# Editing an antibody Fv against a bacterial YCII-related domain-containing protein

Target, a bacterial YCII-related domain-containing protein: MFILLLTYTAELAEIEPLMPAHMAWVEAHYHDGTFLISGRLVPRTGGVILARAASRDAVETLVAADPFTEAGVARYDVLEFMPSRTATGFENLLN

Starting Fv, with heavy (HC) and light (LC) chains each numbered sequentially: VH: QVQLVQSGAEVKKPGASVKVSCKAFGYTFTDYYIHWVRQAPGQGLEWVGWIYPENGNTNYAQKFQGRVTMTRDTSISTAYMELSRLRSDDTAVYYCAREDEYKDAIDIWGQGTMVTVSS VL: DIQMTQSPSSVSASVGDRVTIACRASESIYEALNWYQQRPGKAPQLLIYAASYLQSGVPSRFSGSGSGTDFTLTINSLQPEDFATYYCQQSLLWTHTFGGGTKLEIK

This is the structural model for those sequences.
């Protein structure tokens, strides 16, 4: 299980035109089951994605394809963790 | 009791500047984005920009770039919008409004400040 | 830039009628669409966020639907207080954009 911490490295005005392409990339990975939950940081310094993937290499390939990464306006920090506990009703996250 | 209270109506001549204040009550001012939205008489809503009071970061509609400045004073929970080089088509009601980040929506609006620009 | 187009620009209806108002985005905004009501002489108020979620205190006769580019606000069984102007707004981009508004008038 991975936490993908997105940090903007450019002004919001440079990032905003890429938002539709970024969201298309996000939606593709919800559709393929990789992304489980995501959201914007408060304040608007970036975002966070919880992802289930086969390996760190797979995640690093995936984040490199984010339009924000390709345009050089953001970076990812990838944190790997082993899920050990969930709240009631979320046990499928332990797969 | 969450509310935004704006300064009173203003009458200005073309070429002048106006500064509208917006005081927040009943919530932690620095935790929420403040938007400014205007409405010319008989017209629709037009987004002017936002400020994040904690750090003072702003984002302006391109139409207002170079003419608008949004500031805040966190010690008195007050946001400000200053619009310079006023024209007659800047005549409008100016609203400040709070964004709820979890909804990505504006949930609290000020009462509006009428700014009239006439020669 | 994402342009928001509302239709119709105005509609006349009677108390008890069902009314639908449309909003179209120039490109996909997913579910990032809000609806506001503005009664004459008042500030706008949030009705619906994320396309379909009712704001606290909004009557259940209001509903929102749609995703992508096409969105609808529906008012079932109009009440006298519902005669107002309605605005959609995209919230995908931080530079928010409002639709032109739909004025709902008493017939």
């Amino acid at each position: 299980m991975f936490i993908l911490l997105l940090t903007y490295t450019a002004e919001l005005a440079e990032i905003e035109p890429l938002m539709p392409a970024h969201m298309a990339w996000v939606e593709a990975h919800y559709h393929d089951g990789t992304f489980l939950i995501s959201g914007r940081l408060v304040p608007r310094t970036g975002g966070v994605i919880l992802a289930r993937a086969a390996s760190r290499d797979a995640v690093e390939t995936l984040v490199a394809a984010d339009p924000f990464t390709e345009a050089g306006v953001a970076r990812y920090d990838v944190l790997e963790f082993m899920p050990s506990r969930t709240a009631t009703g979320f046990e499928n996250l332990l797969n | 009791q969450v509310q935004l209270v704006q300064s009173g109506a203003e009458v200005k001549k073309p070429g002048a500047s106006v500064k509208v204040s917006c005081k927040a009550f009943g919530y932690t001012f620095t935790d929420y984005y403040i938007h400014w939205v205007r409405q010319a008489p008989g017209q629709g809503l037009e987004w002017v920009g936002w400020i994040y009071p904690e750090n003072g970061n702003t984002n302006y509609a391109q139409k207002f770039q170079g003419r608008v400045t949004m500031t805040r004073d966190t010690s008195i929970s007050t946001a400000y919008m200053e619009l310079s080089r006023l024209r007659s088509d800047d005549t409008a009601v100016y609203y400040c409004a709070r964004e709820d980040e979890y909804k990505d929506a504006i949930d609290i609006w000020g009462q509006g400040t009428m700014v009239t620009v006439s020669s | 830039d994402i342009q928001m187009t509302q239709s119709p620009s105005s509609v006349s209806a009677s108390v008890g009628d069902r009314v639908t108002i449309a909003c179209r985005a120039s490109e996909s905004i997913y579910e990032a669409l809000n609806w506001y009501q503005q009664r004459p002489g008042k500030a706008p108020q949030l009705l619906i966020y994320a396309a379909s979620y009712l704001q606290s205190g909004v009557p259940s006769r209001f509903s929102g639907s749609g995703s992508g580019t096409d969105f609808t606000l529906t008012i079932n069984s109009l009440q006298p207080e519902d005669f107002a102007t309605y605005y959609c707004q995209q919230s995908l981009l931080w530079t928010h954009t409002f639709g032109g508004g739909t004025k709902l008038e008493i017939k």

All structures and binding outcomes described here are computed predictions, not measurements.

## Step 1

What happens on changing LC serine 91 to alanine and LC leucine 93 to serine? The pair underperforms in silico against the starting design, our initial reference. LC Ser91 only grazes target Arg40, whereas LC Leu93 rests against target Glu16 and Met19. The variant cannot be placed reliably, so lost hydrophobic packing is only a possible cause.

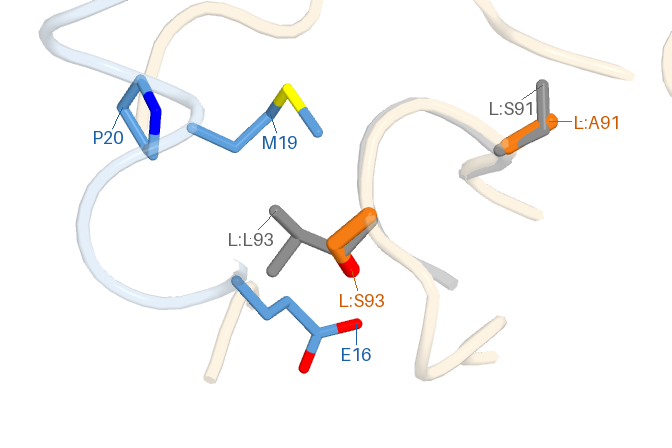
LC leucine 93 to serine and serine 91 to alanine, overlaid on the reference pose, with old side chains gray, new ones orange, and target Glu16, Met19 and Pro20 blue. These views use one predicted model apiece and draw its polar contacts as dashes; the description keeps to bonds found in a majority of the models.

## Step 2

How about HC tryptophan 50 to aspartate with LC tyrosine 30 to lysine? This is expected to reduce affinity. HC Trp50 lies against target Leu12 and Arg44, while LC Tyr30 covers target Met23 and Glu27 and hydrogen-bonds to the Ala24 backbone. No dependable pose emerges. The new charges look complementary, but may be poor substitutes for broad rings.

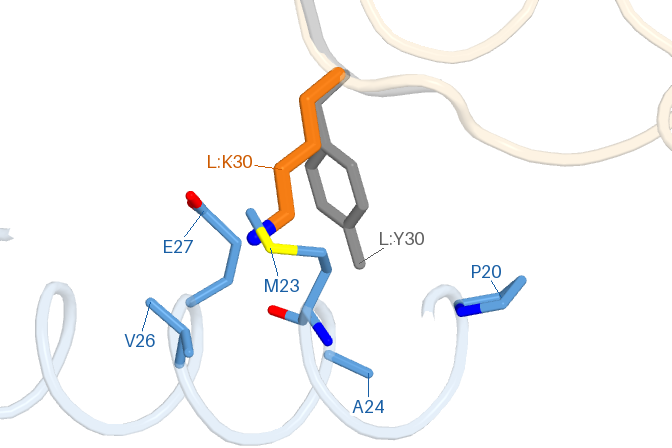
LC tyrosine 30 to lysine, overlaid on the reference pose near target Met23, Ala24 and Glu27.

## Step 3

What does HC tryptophan 50 to tyrosine do alone? It is predicted to be damaging. The binding geometry becomes uncertain, but aromatic character seems insufficient here: spanning target Leu12 and Arg44 may take the larger indole.

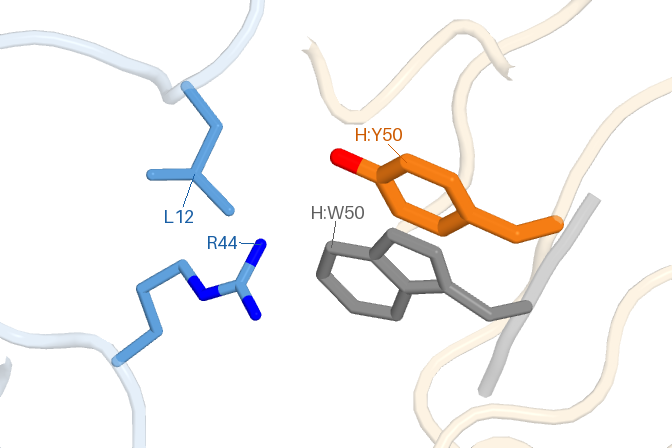
HC tryptophan 50 to tyrosine, beside target Leu12 and Arg44.

## Step 4

How do HC tyrosine 33 to arginine and LC leucine 92 to histidine fare? By the model, this variant is less likely to bind. HC Tyr33 leans on target Arg44 and hydrogen-bonds to its backbone, and LC Leu92 touches target Met19. Without a trustworthy pose, charge repulsion and added polarity beside methionine remain guesses.

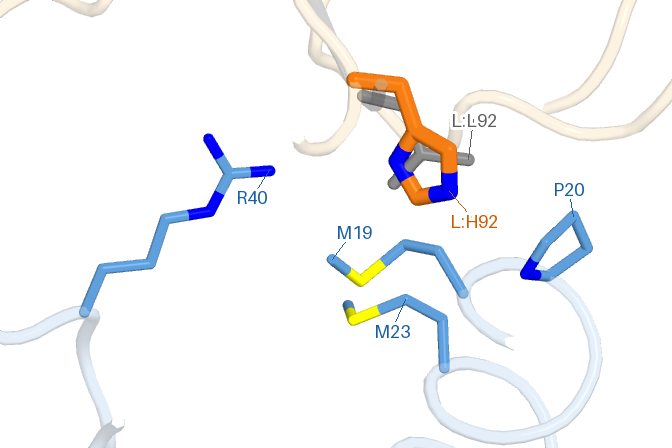
LC leucine 92 to histidine, overlaid on the reference pose near target Met19, Pro20, Met23 and Arg40.

## Step 5

And HC tyrosine 33 to serine with LC threonine 95 to serine? Together they are predicted to be deleterious, so the start remains the reference. LC Thr95 holds target Glu16 through packing and hydrogen bonds. Both serines keep a hydroxyl but shed carbon surface, which may matter, although the variant's placement is unresolved.

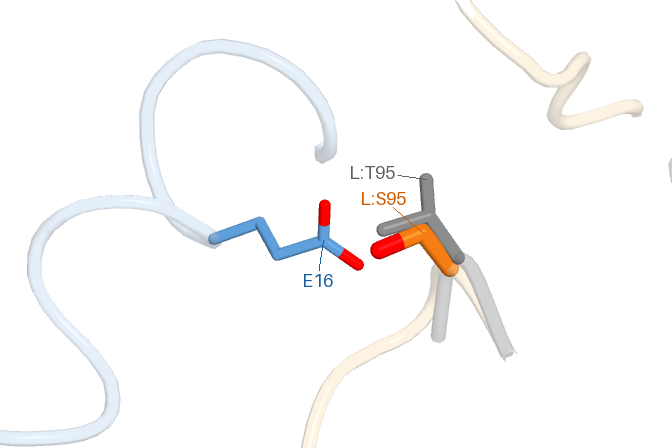
LC threonine 95 to serine, overlaid on the reference pose beside target Glu16.

## Step 6

What follows from HC glutamate 101 to aspartate and LC alanine 32 to tyrosine? They are expected to enhance affinity greatly, and both enter the reference.

LC Tyr32 reaches target Arg40, where alanine had no lasting contact. HC Asp104 now packs against that arginine too, and the LC Ser91 backbone hydrogen-bonds to it. HC Asp101 stays on target Val42, joined by HC Tyr102, but gives up glutamate's salt bridge to target Arg44. Enclosing Arg40 plausibly outweighs this loss, though neither edit is tested alone.

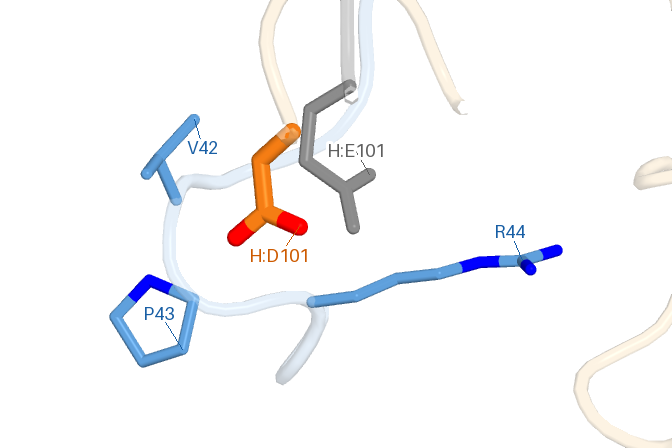
HC glutamate 101 to aspartate, beside target Val42, Pro43 and Arg44.

## Step 7

What is the effect of LC leucine 93 to aspartate? It is predicted to be severely damaging. No reliable pose results, but a carboxylate would probably repel target Glu16 and offer target Met19 little of leucine's nonpolar surface.

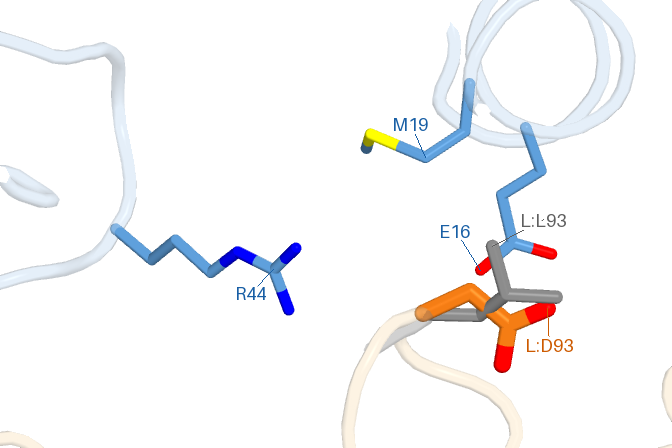
LC leucine 93 to aspartate, overlaid on the reference pose near target Glu16, Met19 and Arg44.

## Step 8

How does HC tyrosine 33 to glutamate combine with LC tryptophan 94 to phenylalanine? The variant underperforms by a wide margin in silico. HC Glu33 forms a salt bridge with target Arg44, replacing tyrosine's bond to that residue's backbone and its packing against target Pro43. LC Phe94 reaches target Arg40 but loses Tyr8, Ile15 and the backbone hydrogen bond to Glu16. A new salt bridge need not repay what is given up.

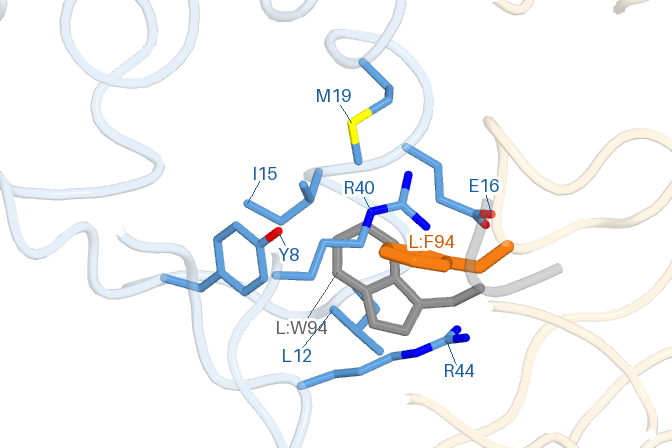
LC tryptophan 94 to phenylalanine, among target Tyr8, Leu12, Ile15, Glu16, Met19, Arg40 and Arg44.

## Step 9

What about HC tyrosine 102 to arginine with LC tyrosine 53 to asparagine? This pair is predicted to be advantageous and is carried forward. HC Arg102 drops tyrosine's contact with target Val42, and LC position 53 has no consistent partner before or after. The contacts do not explain the gain.

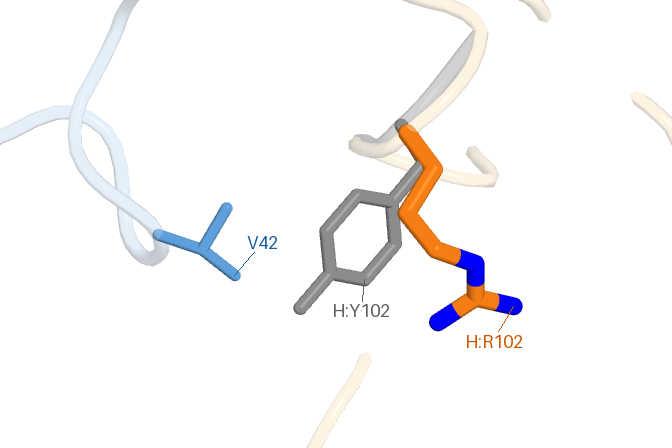
HC tyrosine 102 to arginine, near target Val42.

## Step 10

Where do HC tyrosine 33 to serine and LC tryptophan 94 to phenylalanine lead? They are expected to reduce affinity. HC Ser33 no longer engages target Pro43 or the Arg44 backbone. LC Phe94 keeps most of tryptophan's neighbors but lets go of target Glu16. Either loss could be responsible.

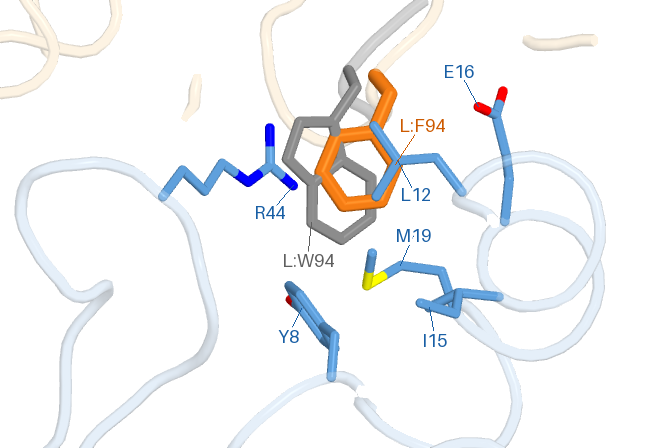
LC tryptophan 94 to phenylalanine, with target Tyr8, Leu12, Ile15, Glu16, Met19 and Arg44.

## Step 11

How does LC tryptophan 94 to methionine compare? It is predicted to be neutral, and the reference keeps tryptophan. LC Met94 loses target Tyr8, Ile15 and Met19 but retains Leu12, Glu16 and Arg44, including the backbone hydrogen bond to Glu16. Among other shifts, HC Asp104 gains a salt bridge to target Arg44. A flexible hydrophobic chain may let the interface compensate.

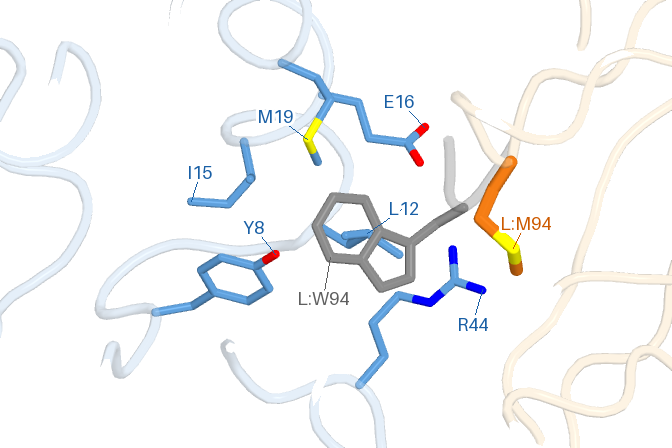
LC tryptophan 94 to methionine, among target Tyr8, Leu12, Ile15, Glu16, Met19 and Arg44.

## Step 12

What comes of HC tyrosine 33 to aspartate plus LC leucine 93 to phenylalanine? The model makes binding less likely. LC Phe93 keeps target Glu16 and Met19 and adds Pro20, while HC Asp33 loses target Pro43 and Arg44. That casts suspicion on the HC edit, without isolating it.

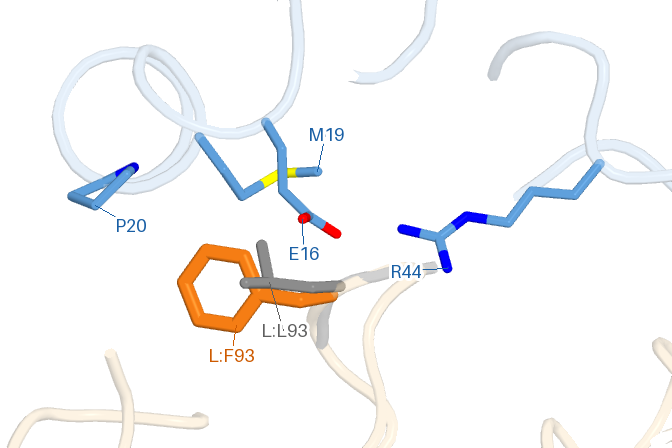
LC leucine 93 to phenylalanine, beside target Glu16, Met19, Pro20 and Arg44.

## Step 13

And LC leucine 92 to phenylalanine? It outperforms in silico and becomes the reference. Like leucine, LC Phe92 sits against target Met19 and Met23, with backbone hydrogen bonds to target Arg40 and Arg44. The neighboring LC Leu93 backbone gains a bond to target Arg44. Aromatic rings pair well with methionine, so a fuller fit may be settling the loop.

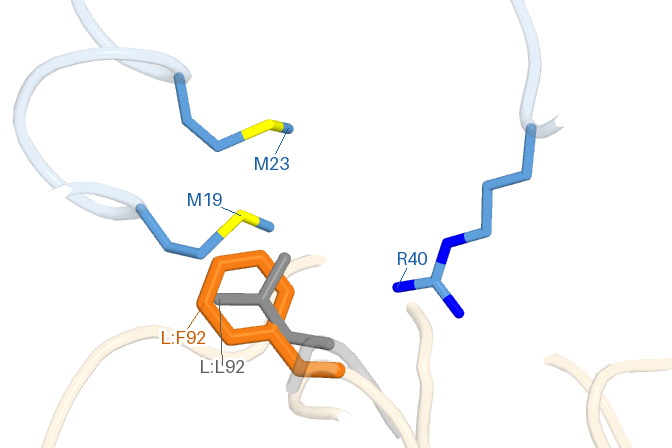
LC leucine 92 to phenylalanine, beside target Met19, Met23 and Arg40.

## Step 14

What do HC asparagine 57 to glutamate and LC tryptophan 94 to phenylalanine bring? The combination is predicted to be deleterious. Unlike asparagine, HC Glu57 engages the target, bonding to the Leu12 backbone but approaching the like-charged Glu11. LC Phe94 loses packing with target Tyr8, Ile15 and Glu16, and lacks the indole NH to bond to the Arg44 backbone. Repulsion and a looser fit may both contribute.

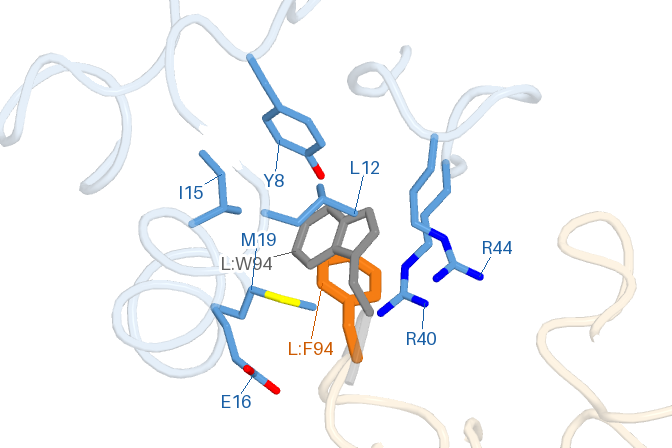
LC tryptophan 94 to phenylalanine, with target residues including Tyr8, Ile15, Glu16 and Arg44.

## Step 15

What if LC tryptophan 94 to phenylalanine instead accompanies HC tyrosine 32 to aspartate? Affinity is again expected to fall. HC position 32 makes no stable contact either way, while LC Phe94 shows the same losses as in step 14, despite reaching target Arg40. Since methionine is tolerated in the model, phenylalanine's rigid shape may matter more than its size.

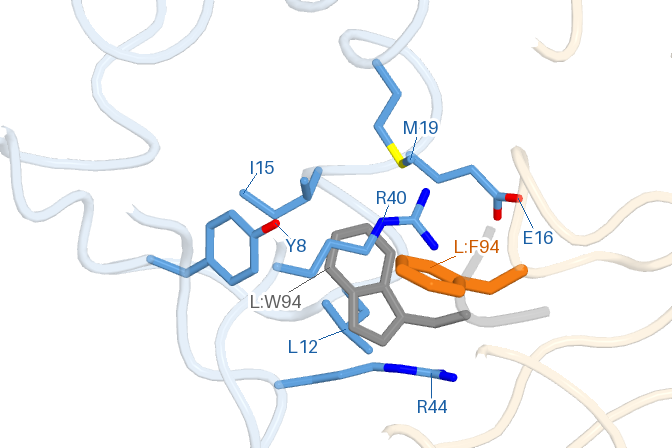
LC tryptophan 94 to phenylalanine, with target residues including Leu12, Met19, Arg40 and Arg44.

## Step 16

How does the design respond to HC tyrosine 33 to arginine and LC tyrosine 32 to phenylalanine? It underperforms in silico. LC Phe32 preserves the packing against target Arg40. HC Arg33 leaves target Pro43 and merely brushes Arg44, and HC Tyr52 also slips off that proline. Uncovering Pro43 is a plausible cause, though the missing LC hydroxyl could contribute.

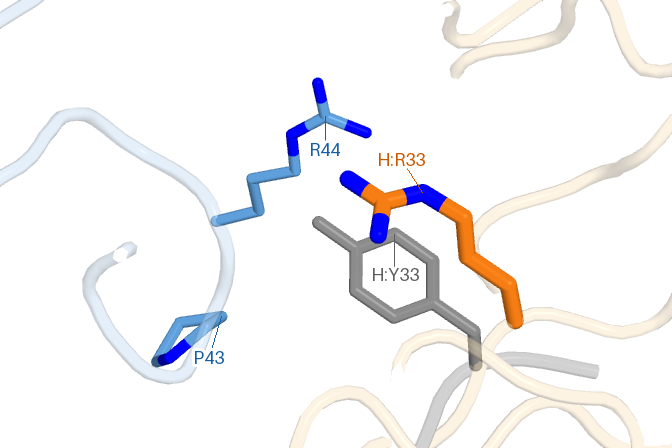
HC tyrosine 33 to arginine, near target Pro43 and Arg44.

## Step 17

What results from HC tyrosine 52 to tryptophan with LC tyrosine 30 to arginine? The variant is far less likely to bind, by the model. HC Tyr52 normally meets target Pro43, and LC Tyr30 spans target Met23 and Glu27. With no credible pose, crowding at the proline and poorer cover for the methionine are conjectures.

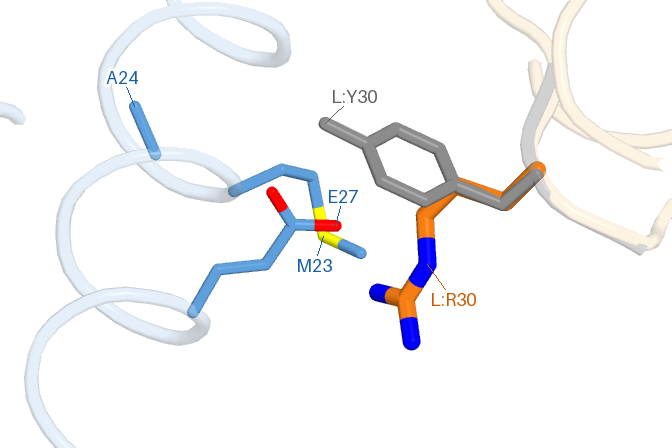
LC tyrosine 30 to arginine, overlaid on the reference pose near target Met23, Ala24 and Glu27.

## Step 18

How about LC tyrosine 30 to leucine with LC phenylalanine 92 to tyrosine? These edits are predicted to be damaging. LC Leu30 loses target Glu27 and scarcely reaches Met23. LC Tyr92 keeps its backbone bonds and target Met19 but also leaves Met23, suggesting that covering this methionine matters.

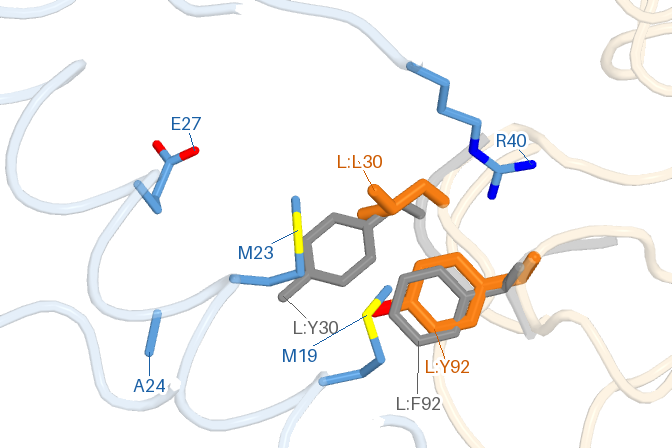
LC phenylalanine 92 to tyrosine and tyrosine 30 to leucine, near target Met19, Met23, Ala24, Glu27 and Arg40.

## What the predictions favor

The best design comes from step 13 and far outperforms the start in silico. It carries HC Asp101 and Arg102, and LC Tyr32, Asn53 and Phe92.

Its sequence: VH: QVQLVQSGAEVKKPGASVKVSCKAFGYTFTDYYIHWVRQAPGQGLEWVGWIYPENGNTNYAQKFQGRVTMTRDTSISTAYMELSRLRSDDTAVYYCAREDDRKDAIDIWGQGTMVTVSS VL: DIQMTQSPSSVSASVGDRVTIACRASESIYEYLNWYQQRPGKAPQLLIYAASNLQSGVPSRFSGSGSGTDFTLTINSLQPEDFATYYCQQSFLWTHTFGGGTKLEIK

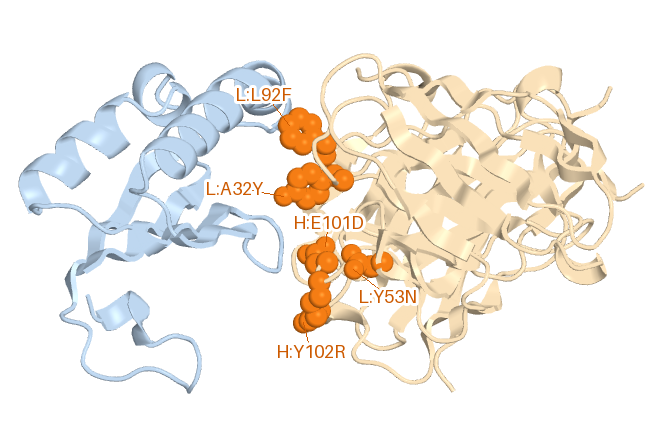
The whole final complex, with the target pale blue, the binder pale orange and side chains that differ from the start as orange spheres.

The modelled interface centers on LC residues 91 to 95, whose backbone bonds to target Glu16, Arg40 and Arg44. Against the target's helical surface, the predictions favor large nonpolar or aromatic side chains: LC Phe92 and Tyr30 over target Met23, LC Leu93 on target Met19, and LC Trp94 and HC Trp50 around target Leu12. Methionine is tolerated at LC 94.

Target Arg40 appears best served by the ring of LC Tyr32 and the charge of HC Asp104, and target Pro43 by HC Tyr33 and Tyr52.

Single edits argue against aspartate at LC 93 and tyrosine at HC 50. Paired edits argue, less directly, against phenylalanine at LC 94 and against replacing HC Tyr33 or LC Tyr30, even with a charge that seems to complement the target.